Student: The target is the KH-like domain of the GTPase Der from Orientia tsutsugamushi: KRVTTGTLNQWLAKAMSNSPLPFQSHGKRVKIKYCTQTKARPPTIKLFCNNIESIDESYKRYLINNFKLNFDIAAGVPVRLSFVKGK

The starting binder is an antibody Fv, numbered sequentially along each chain: VH: QVQLVQSGAEVKKPGSSVKVSCKASGYTFTNYGISWVRQAPGQGLEYLGIIAPLFGYTNYNEKFKGRVTITADKSTSTAYMELSSLRSEDTAVYYCARVTFPNVKGSNGFDVWGQGTMVTVSS VL: DVVMTQSPLSLPVTLGQPASISCRSSQSLETYFGLTFLYWFQQRPGQSPRRLIYEVSNRDSGVPDRFSGSGSGTDFTLKISRVEAEDVGVYYCMQSTQGLPTFGQGTKLEIK

Backbone model:
Amino acid sequence: KRVTTGTLNQWLAKAMSNSPLPFQSHGKRVKIKYCTQTKARPPTIKLFCNNIESIDESYKRYLINNFKLNFDIAAGVPVRLSFVKGK
Amino acid sequence: QVQLVQSGAEVKKPGSSVKVSCKASGYTFTNYGISWVRQAPGQGLEYLGIIAPLFGYTNYNEKFKGRVTITADKSTSTAYMELSSLRSEDTAVYYCARVTFPNVKGSNGFDVWGQGTMVTVSS
Amino acid sequence: DVVMTQSPLSLPVTLGQPASISCRSSQSLETYFGLTFLYWFQQRPGQSPRRLIYEVSNRDSGVPDRFSGSGSGTDFTLKISRVEAEDVGVYYCMQSTQGLPTFGQGTKLEIK
């Protein structure tokens, strides 16, 4: 399943609005700026972040679960998130 | 019918702890978050934190970090908020509220609220 | 944290007249792709808050069409076209676009 970049980023904004990312140590916030889908089988989402070291595994699972629910993807279908440092 | 039912009112002494329960019914508990918000008498609303029950993700208001703990029991569809080291300024009505994860009908955020639990902290 | 400032804090209104409540944020609530997570809640005396408006202008199911929300950026408004007795209560705006959810101080609507 492929989702347009516009729709994908609206999903990301809603998912983060429900539960914001935790702060990094040293007081800086982790920000996920935008995302794009790089593969459809399995669905693979690349997320562009200011820092990738602080993203909690439970938050990653929250995002995957929210993605599946939002786009009607069965629980057993793998979805991959790739977090990259970038602009 | 979606419903959040909270435990009853509590009277506590300073320095003690309180644990408020929030039992959910009428929906799939692990598909939604539960947030906690409080309201001191005659005052506005203040966010405490959230739990996403499926994997136990939590996030807290820094103001309460170290004093607030939010948990959930998936087998009973119940969320809990525990506030420790109580002070008189913690006297408030404590609400749980459901947070929509799926974008069902274009809605997100605190869509269903519990009835509130009055916690009174006095000597 | 984003500070939400409501005005007025007290709003006496004659039955049948319009009411308008302002909510201003300390930071822009626009997201990168045009979504704004700005909400309005009504709290009737002795009751839990009830969501009226989500995402600036979308009315929840069961909310009368005399309630409308508008705004963008840092400035948002809740309007009631004709105030009814059942509208008495405190109205709160809330944002969840930036960081933790934060609420305005509330606006107490009363019939004069």

Where do they meet?

Tutor: Every structure and binding outcome here is computed, not measured. Heavy CDR-H2 lies against the target helix carrying Arg61, Tyr62 and Asn65, and reaches target Pro20 in a loop. Heavy CDR-H3 meets that loop at target Ser17 and Asn18. Light CDR-L1 covers another helix, where target Lys14 also forms a salt bridge with light Glu55.

Student: Call the best design so far the baseline. Where does tyrosine in place of heavy Phe55 stand against it?

Tutor: Level in predicted binding, so the baseline stays. Either ring rests against target Arg61, and the added hydroxyl finds no evident partner.

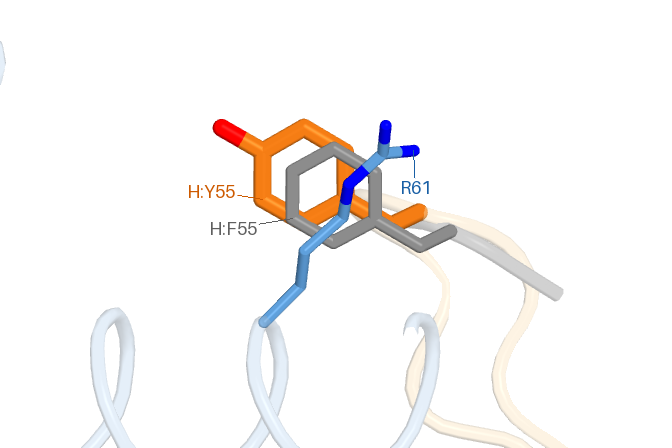
Tyrosine in place of heavy Phe55 beside target Arg61, with the old side chain gray, the new one orange and target residues blue. The close-ups each come from a single predicted structure, whose polar contacts are dashed; the text counts only contacts that most of the models share.

Student: Threonine in place of heavy Asn103: good idea or bad?

Tutor: Neither; predicted binding holds steady, and asparagine stays. It only grazes target Asn70, whereas threonine makes a backbone hydrogen bond there, and heavy Val104 and Gly106 add backbone bonds to target Lys14. Those extra contacts bring no clear benefit.

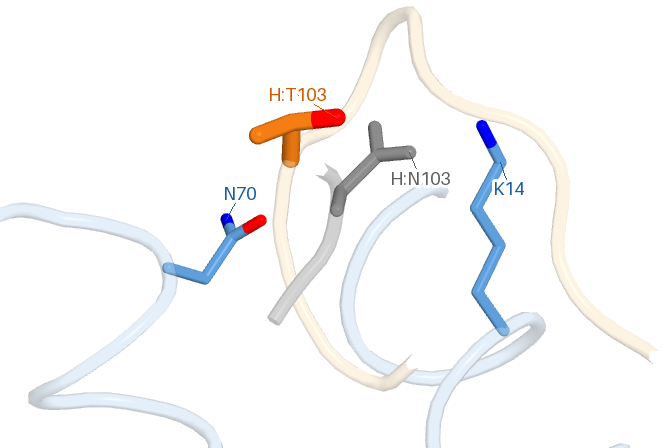
Threonine in place of heavy Asn103, with target Lys14 and Asn70.

Student: Would glutamine in place of heavy Ile50 change binding?

Tutor: Yes, it is predicted to weaken, so isoleucine stays. Isoleucine lightly brushes target Asn18 and Ser19. The variant cannot be placed reliably on the target, so contacts offer no explanation.

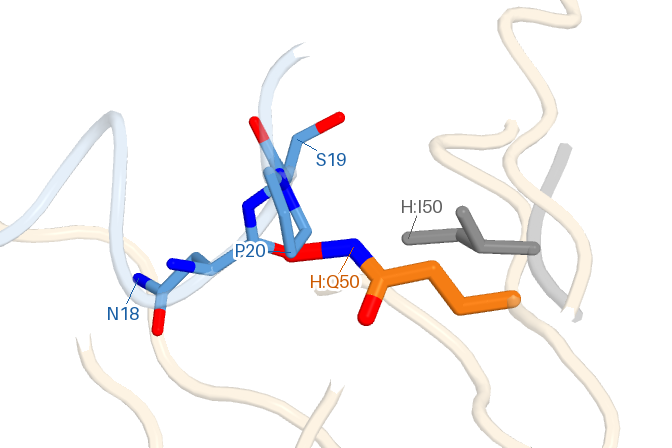
Glutamine in place of heavy Ile50, with target Asn18, Ser19 and Pro20.

Student: Where does valine in place of heavy Phe55 stand?

Tutor: Ahead in the predictions, and it becomes the baseline. Phenylalanine lies against target Arg61, while valine touches both Arg61 and Tyr62. Heavy Tyr57 also reaches target Tyr62, and the backbones of heavy Asn103 and Val104 bond to target Asn70. A compact, branched side chain may let the loop settle closer to the helix.

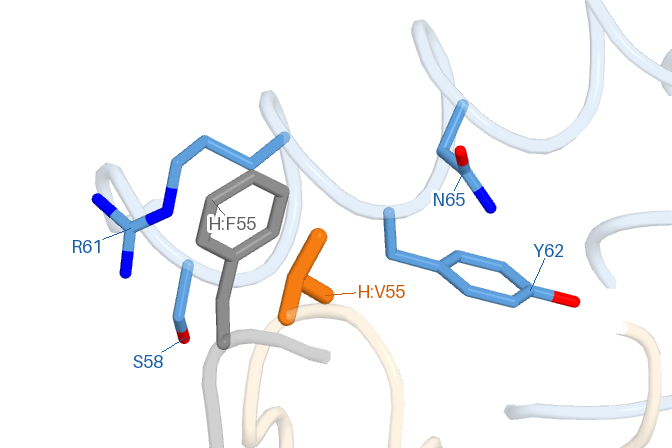
Valine in place of heavy Phe55, with target Ser58, Arg61, Tyr62 and Asn65.

Student: Is serine in place of heavy Leu54 a good idea?

Tutor: Modelled binding holds steady, so leucine remains. Its packing against target Asn65 gives way to a hydrogen bond with the same residue, apparently an even trade.

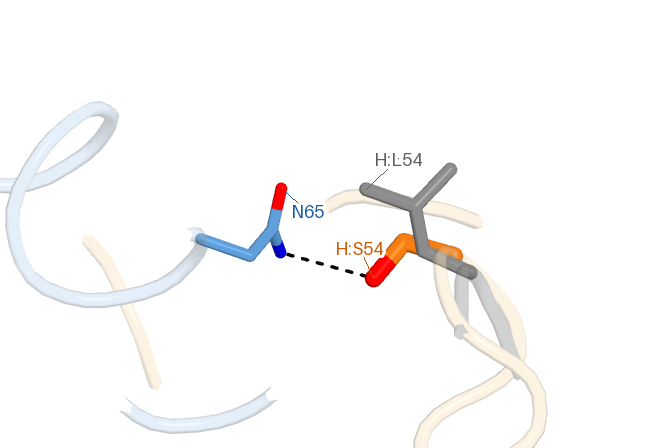
Serine in place of heavy Leu54, with target Asn65.

Student: Would alanine in place of light Gly99 make a difference?

Tutor: Essentially none is predicted, and glycine stays. Both residues only skim target Pro20 and Arg29, so the added methyl seems to have little to do.

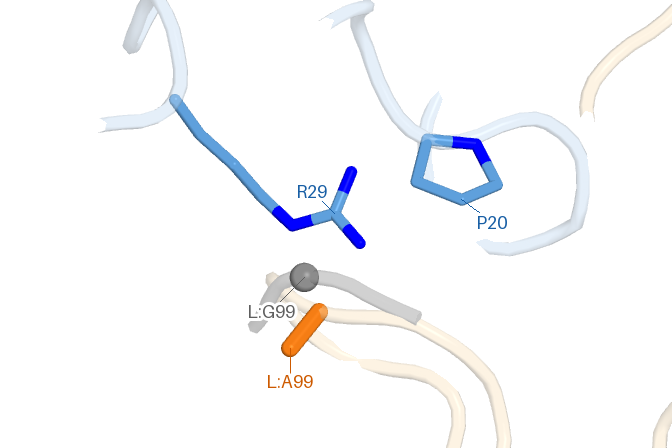
Alanine in place of light Gly99, with target Pro20 and Arg29.

Student: How does lysine in place of heavy Ala52 compare with the baseline?

Tutor: It is predicted to be ahead, and joins heavy Val55 in the baseline. Lysine keeps alanine's contact with target Tyr62 and adds packing and a hydrogen bond at target Ser19. Its long, amine-tipped chain plausibly links the helix and loop. Neighbours shift too: heavy Val55 gains a backbone bond to target Arg61 and heavy Tyr57 meets target Asp56, though hydrogen bonds to target Asn18 and Pro20 are lost.

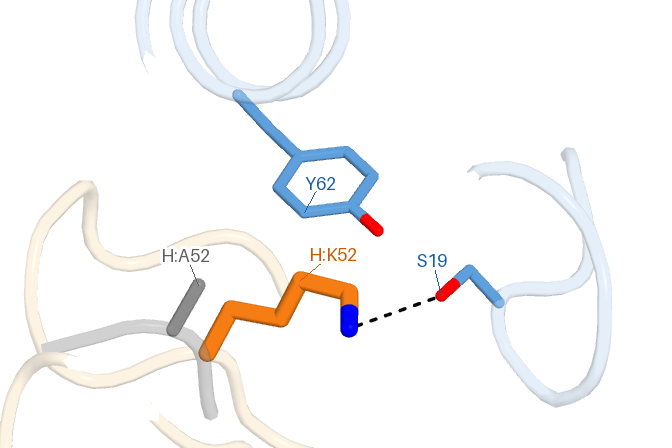
Lysine in place of heavy Ala52, with target Ser19 and Tyr62.

Student: Tyrosine in place of heavy Val55: good or bad?

Tutor: Bad; predicted binding drops sharply, so valine stays. Valine nestles against target Ser58, Arg61 and Tyr62. Tyrosine touches target Arg61 and Asn65 and loses the backbone bond, while some CDR-H3 and light chain contacts also disappear. The ring is probably too bulky for valine's niche.

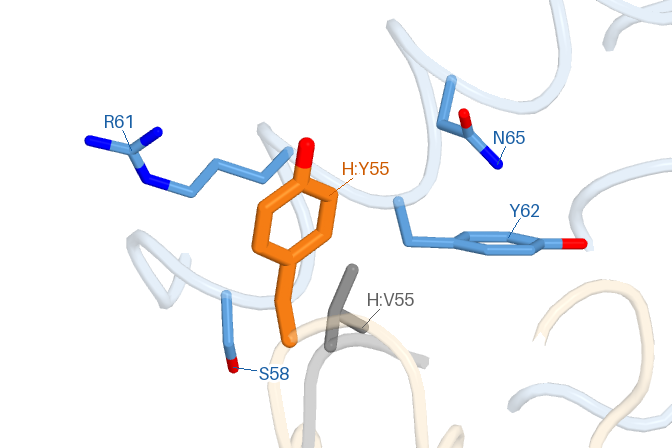
Tyrosine in place of heavy Val55, with target Ser58, Arg61, Tyr62 and Asn65.

Student: Would the antibody bind differently with asparagine in place of heavy Lys52?

Tutor: Yes, more weakly by prediction, so lysine is kept. Asparagine still touches target Tyr62 but loses Ser19, and heavy Val55 loses its bond to target Arg61. Polarity without reach seems insufficient.

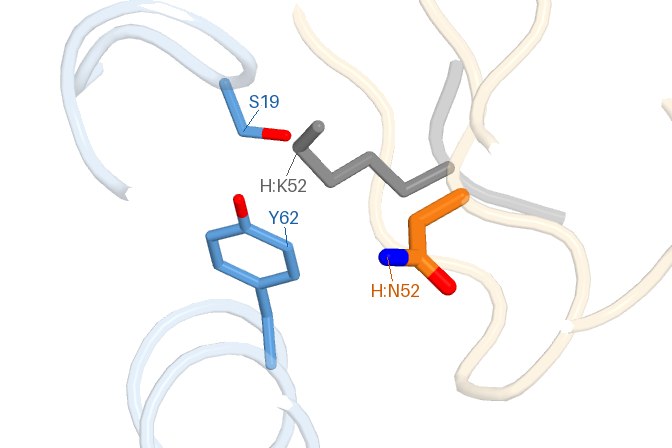
Asparagine in place of heavy Lys52, with target Ser19 and Tyr62.

Student: Where does glutamine in place of heavy Ile50 stand on the present baseline?

Tutor: Level in this round's prediction, and it is not adopted. Isoleucine grazes target Asn18 and Pro20, while glutamine bonds to the Asn18 backbone. However, light Tyr39 and Ser96 lose their bonds to that residue, which may cancel the gain.

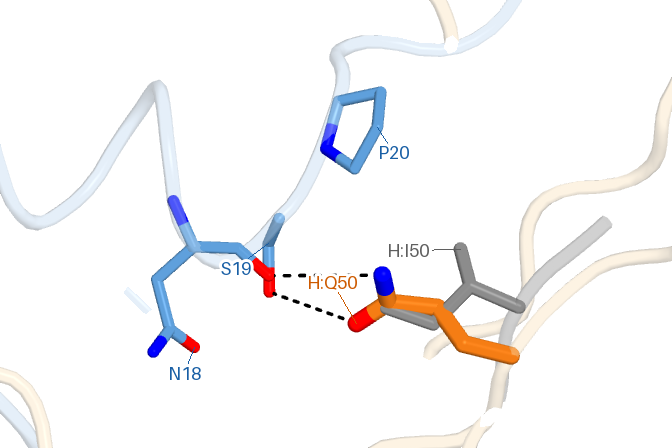
Glutamine in place of heavy Ile50, with target Asn18, Ser19 and Pro20.

Student: And is threonine in place of heavy Asn103 a good idea on this baseline?

Tutor: Yes, predicted affinity rises, and it is carried forward. Both residues make a backbone hydrogen bond to target Lys14, so the contacts don't explain the gain. The same substitution is neutral in the starting design, so its value appears to depend on the surrounding sequence.

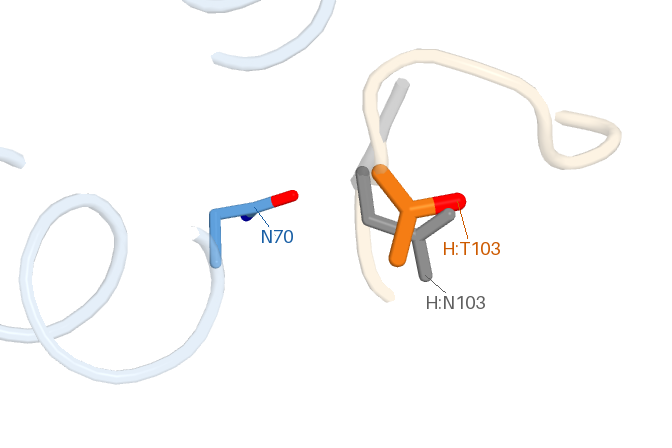
Threonine in place of heavy Asn103, with target Asn70.

Student: With that threonine present, would asparagine in place of heavy Lys52 alter binding?

Tutor: Yes, it is predicted to be far weaker, and lysine stays. Again the contact with target Tyr62 survives and the bond to target Ser19 goes. Neighbouring heavy residues also let go of target Ser58, Asp56 and Pro20, suggesting that lysine helps position the whole of CDR-H2.

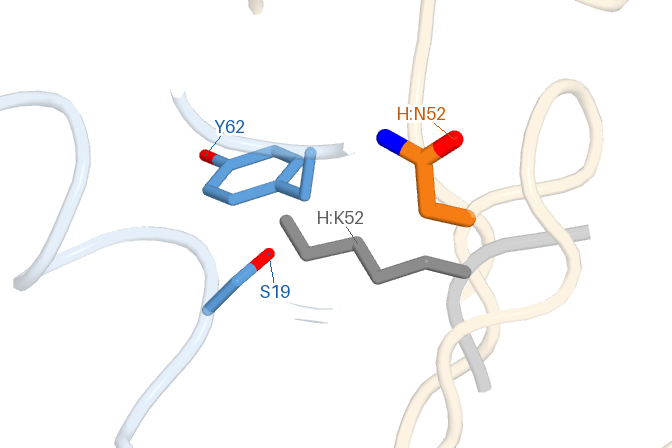
Asparagine in place of heavy Lys52, with target Ser19 and Tyr62.

Student: Where does tyrosine in place of heavy Pro102 come out?

Tutor: Behind the baseline in predicted binding, so proline remains. Proline sits against target Lys14 and Ala15, its backbone bonding to target Asn66 and Asn70. Tyrosine instead lies along target Tyr62, Asn65, Asn66 and Leu69. Proline's rigid ring may hold CDR-H3 in a shape that engages both helices.

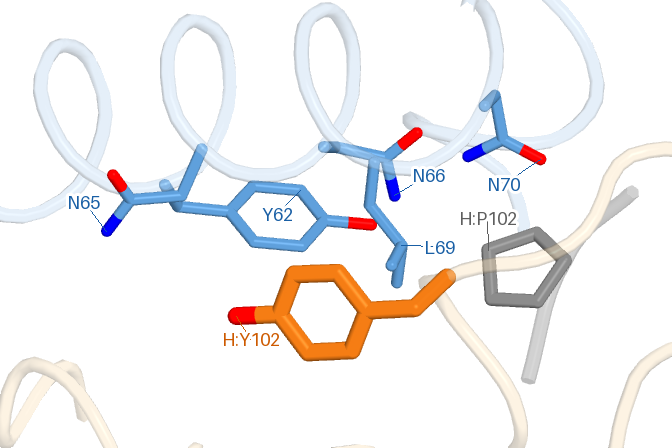
Tyrosine in place of heavy Pro102, with the old binder laid onto the new pose beside target Tyr62, Asn65, Asn66, Leu69 and Asn70.

Student: Good or bad idea: tyrosine in place of light Phe33?

Tutor: Neither, really; computed binding is about the same, and phenylalanine stays. Both touch target Asn9. Tyrosine trades contact with target Tyr34 for target Ala13 and a hydrogen bond to the backbone of target Lys33, seemingly without net gain.

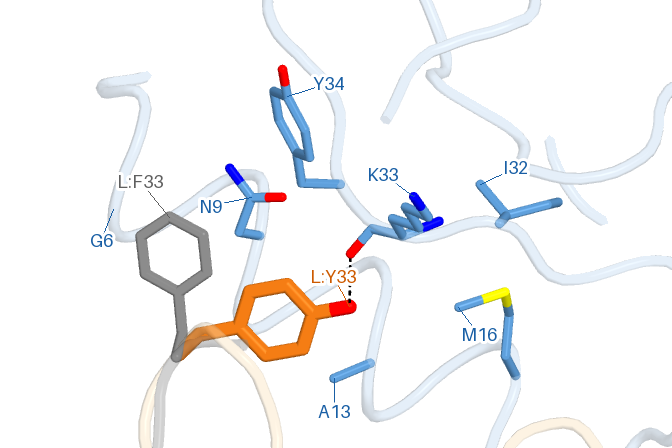
Tyrosine in place of light Phe33, with target residues including Asn9, Ala13, Lys33 and Tyr34.

Student: Would threonine in place of heavy Lys52 bind any differently?

Tutor: Yes, far more weakly in the prediction, so it is set aside. Threonine touches target Tyr62 but appears too short to bond to target Ser19. The neighbouring packing against target Ser58, Asp56 and Pro20 is lost again.

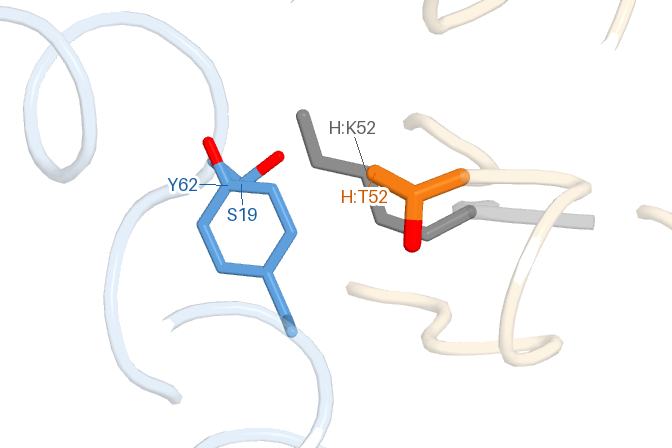
Threonine in place of heavy Lys52, with target Ser19 and Tyr62.

Student: Where does a return to alanine in place of heavy Lys52 stand?

Tutor: Behind, by prediction, and lysine is retained. Alanine keeps only the contact with target Tyr62. Heavy Tyr57 now bonds to target Ser19, but heavy Val55 loses target Ser58 and its bond to target Arg61. Lysine therefore seems to supply more than a partner for that serine.

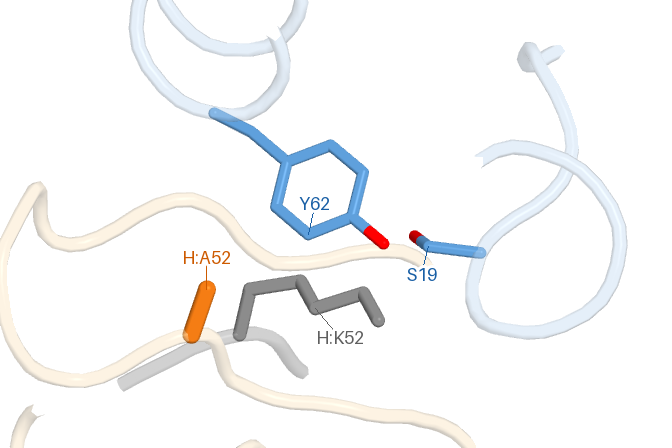
Alanine in place of heavy Lys52, with target Ser19 and Tyr62.

Student: Is glycine in place of heavy Asn59 good or bad for binding?

Tutor: Bad; expected affinity falls, and asparagine stays. It rests against target Pro20, whereas glycine makes no lasting contact, and packing elsewhere against target Ser58, Asp56 and Asn18 is lost. Removing the side chain may both uncover the proline and loosen CDR-H2.

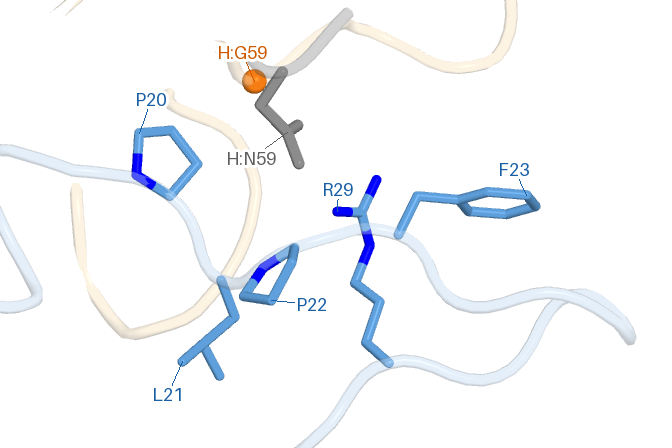
Glycine in place of heavy Asn59, with target Pro20, Leu21, Pro22, Phe23 and Arg29.

Student: Which design is best overall?

Tutor: The one carrying heavy Lys52, Val55 and Thr103. It is predicted to bind far better than the start, with a confidently modelled interface. Its sequence is: VH: QVQLVQSGAEVKKPGSSVKVSCKASGYTFTNYGISWVRQAPGQGLEYLGIIKPLVGYTNYNEKFKGRVTITADKSTSTAYMELSSLRSEDTAVYYCARVTFPTVKGSNGFDVWGQGTMVTVSS VL: DVVMTQSPLSLPVTLGQPASISCRSSQSLETYFGLTFLYWFQQRPGQSPRRLIYEVSNRDSGVPDRFSGSGSGTDFTLKISRVEAEDVGVYYCMQSTQGLPTFGQGTKLEIK

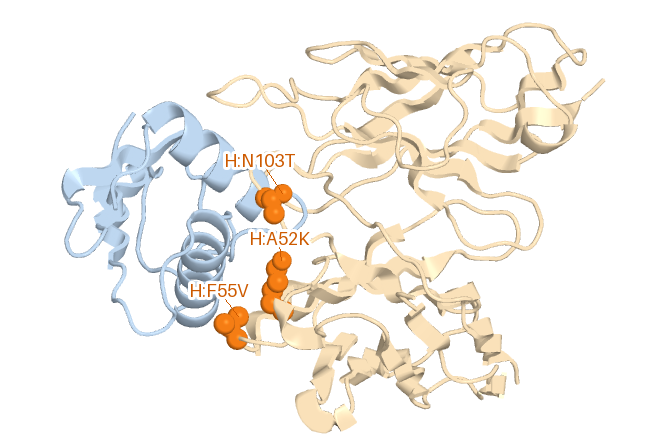
The final complex, with the target pale blue, the binder pale orange and side chains that differ from the start as orange spheres.

Student: So what does this target want from a binder?

Tutor: In CDR-H2, the predictions favor a long hydrogen bond donor, lysine, at heavy 52 to span target Ser19 and Tyr62. They favor compact valine at heavy 55 against target Ser58, Arg61 and Tyr62, and asparagine over glycine at heavy 59 beside target Pro20. In CDR-H3, they prefer proline at heavy 102 and, once the lysine and valine are present, threonine at heavy 103, in a loop whose backbone bonds to target Lys14, Asn66 and Asn70.

The modelled interface also includes aromatic heavy Tyr57 against target Tyr59, acidic light Glu55 paired with target Lys14, and light Tyr39 and Ser96 bonding to target Asn18, though no round tests these. Heavy 54, light 33 and light 99 tolerate the substitutions tried, while glutamine at heavy 50 is neutral at best. The predictions argue against shorter side chains at heavy 52, aromatic rings at heavy 55, tyrosine at heavy 102 and glycine at heavy 59.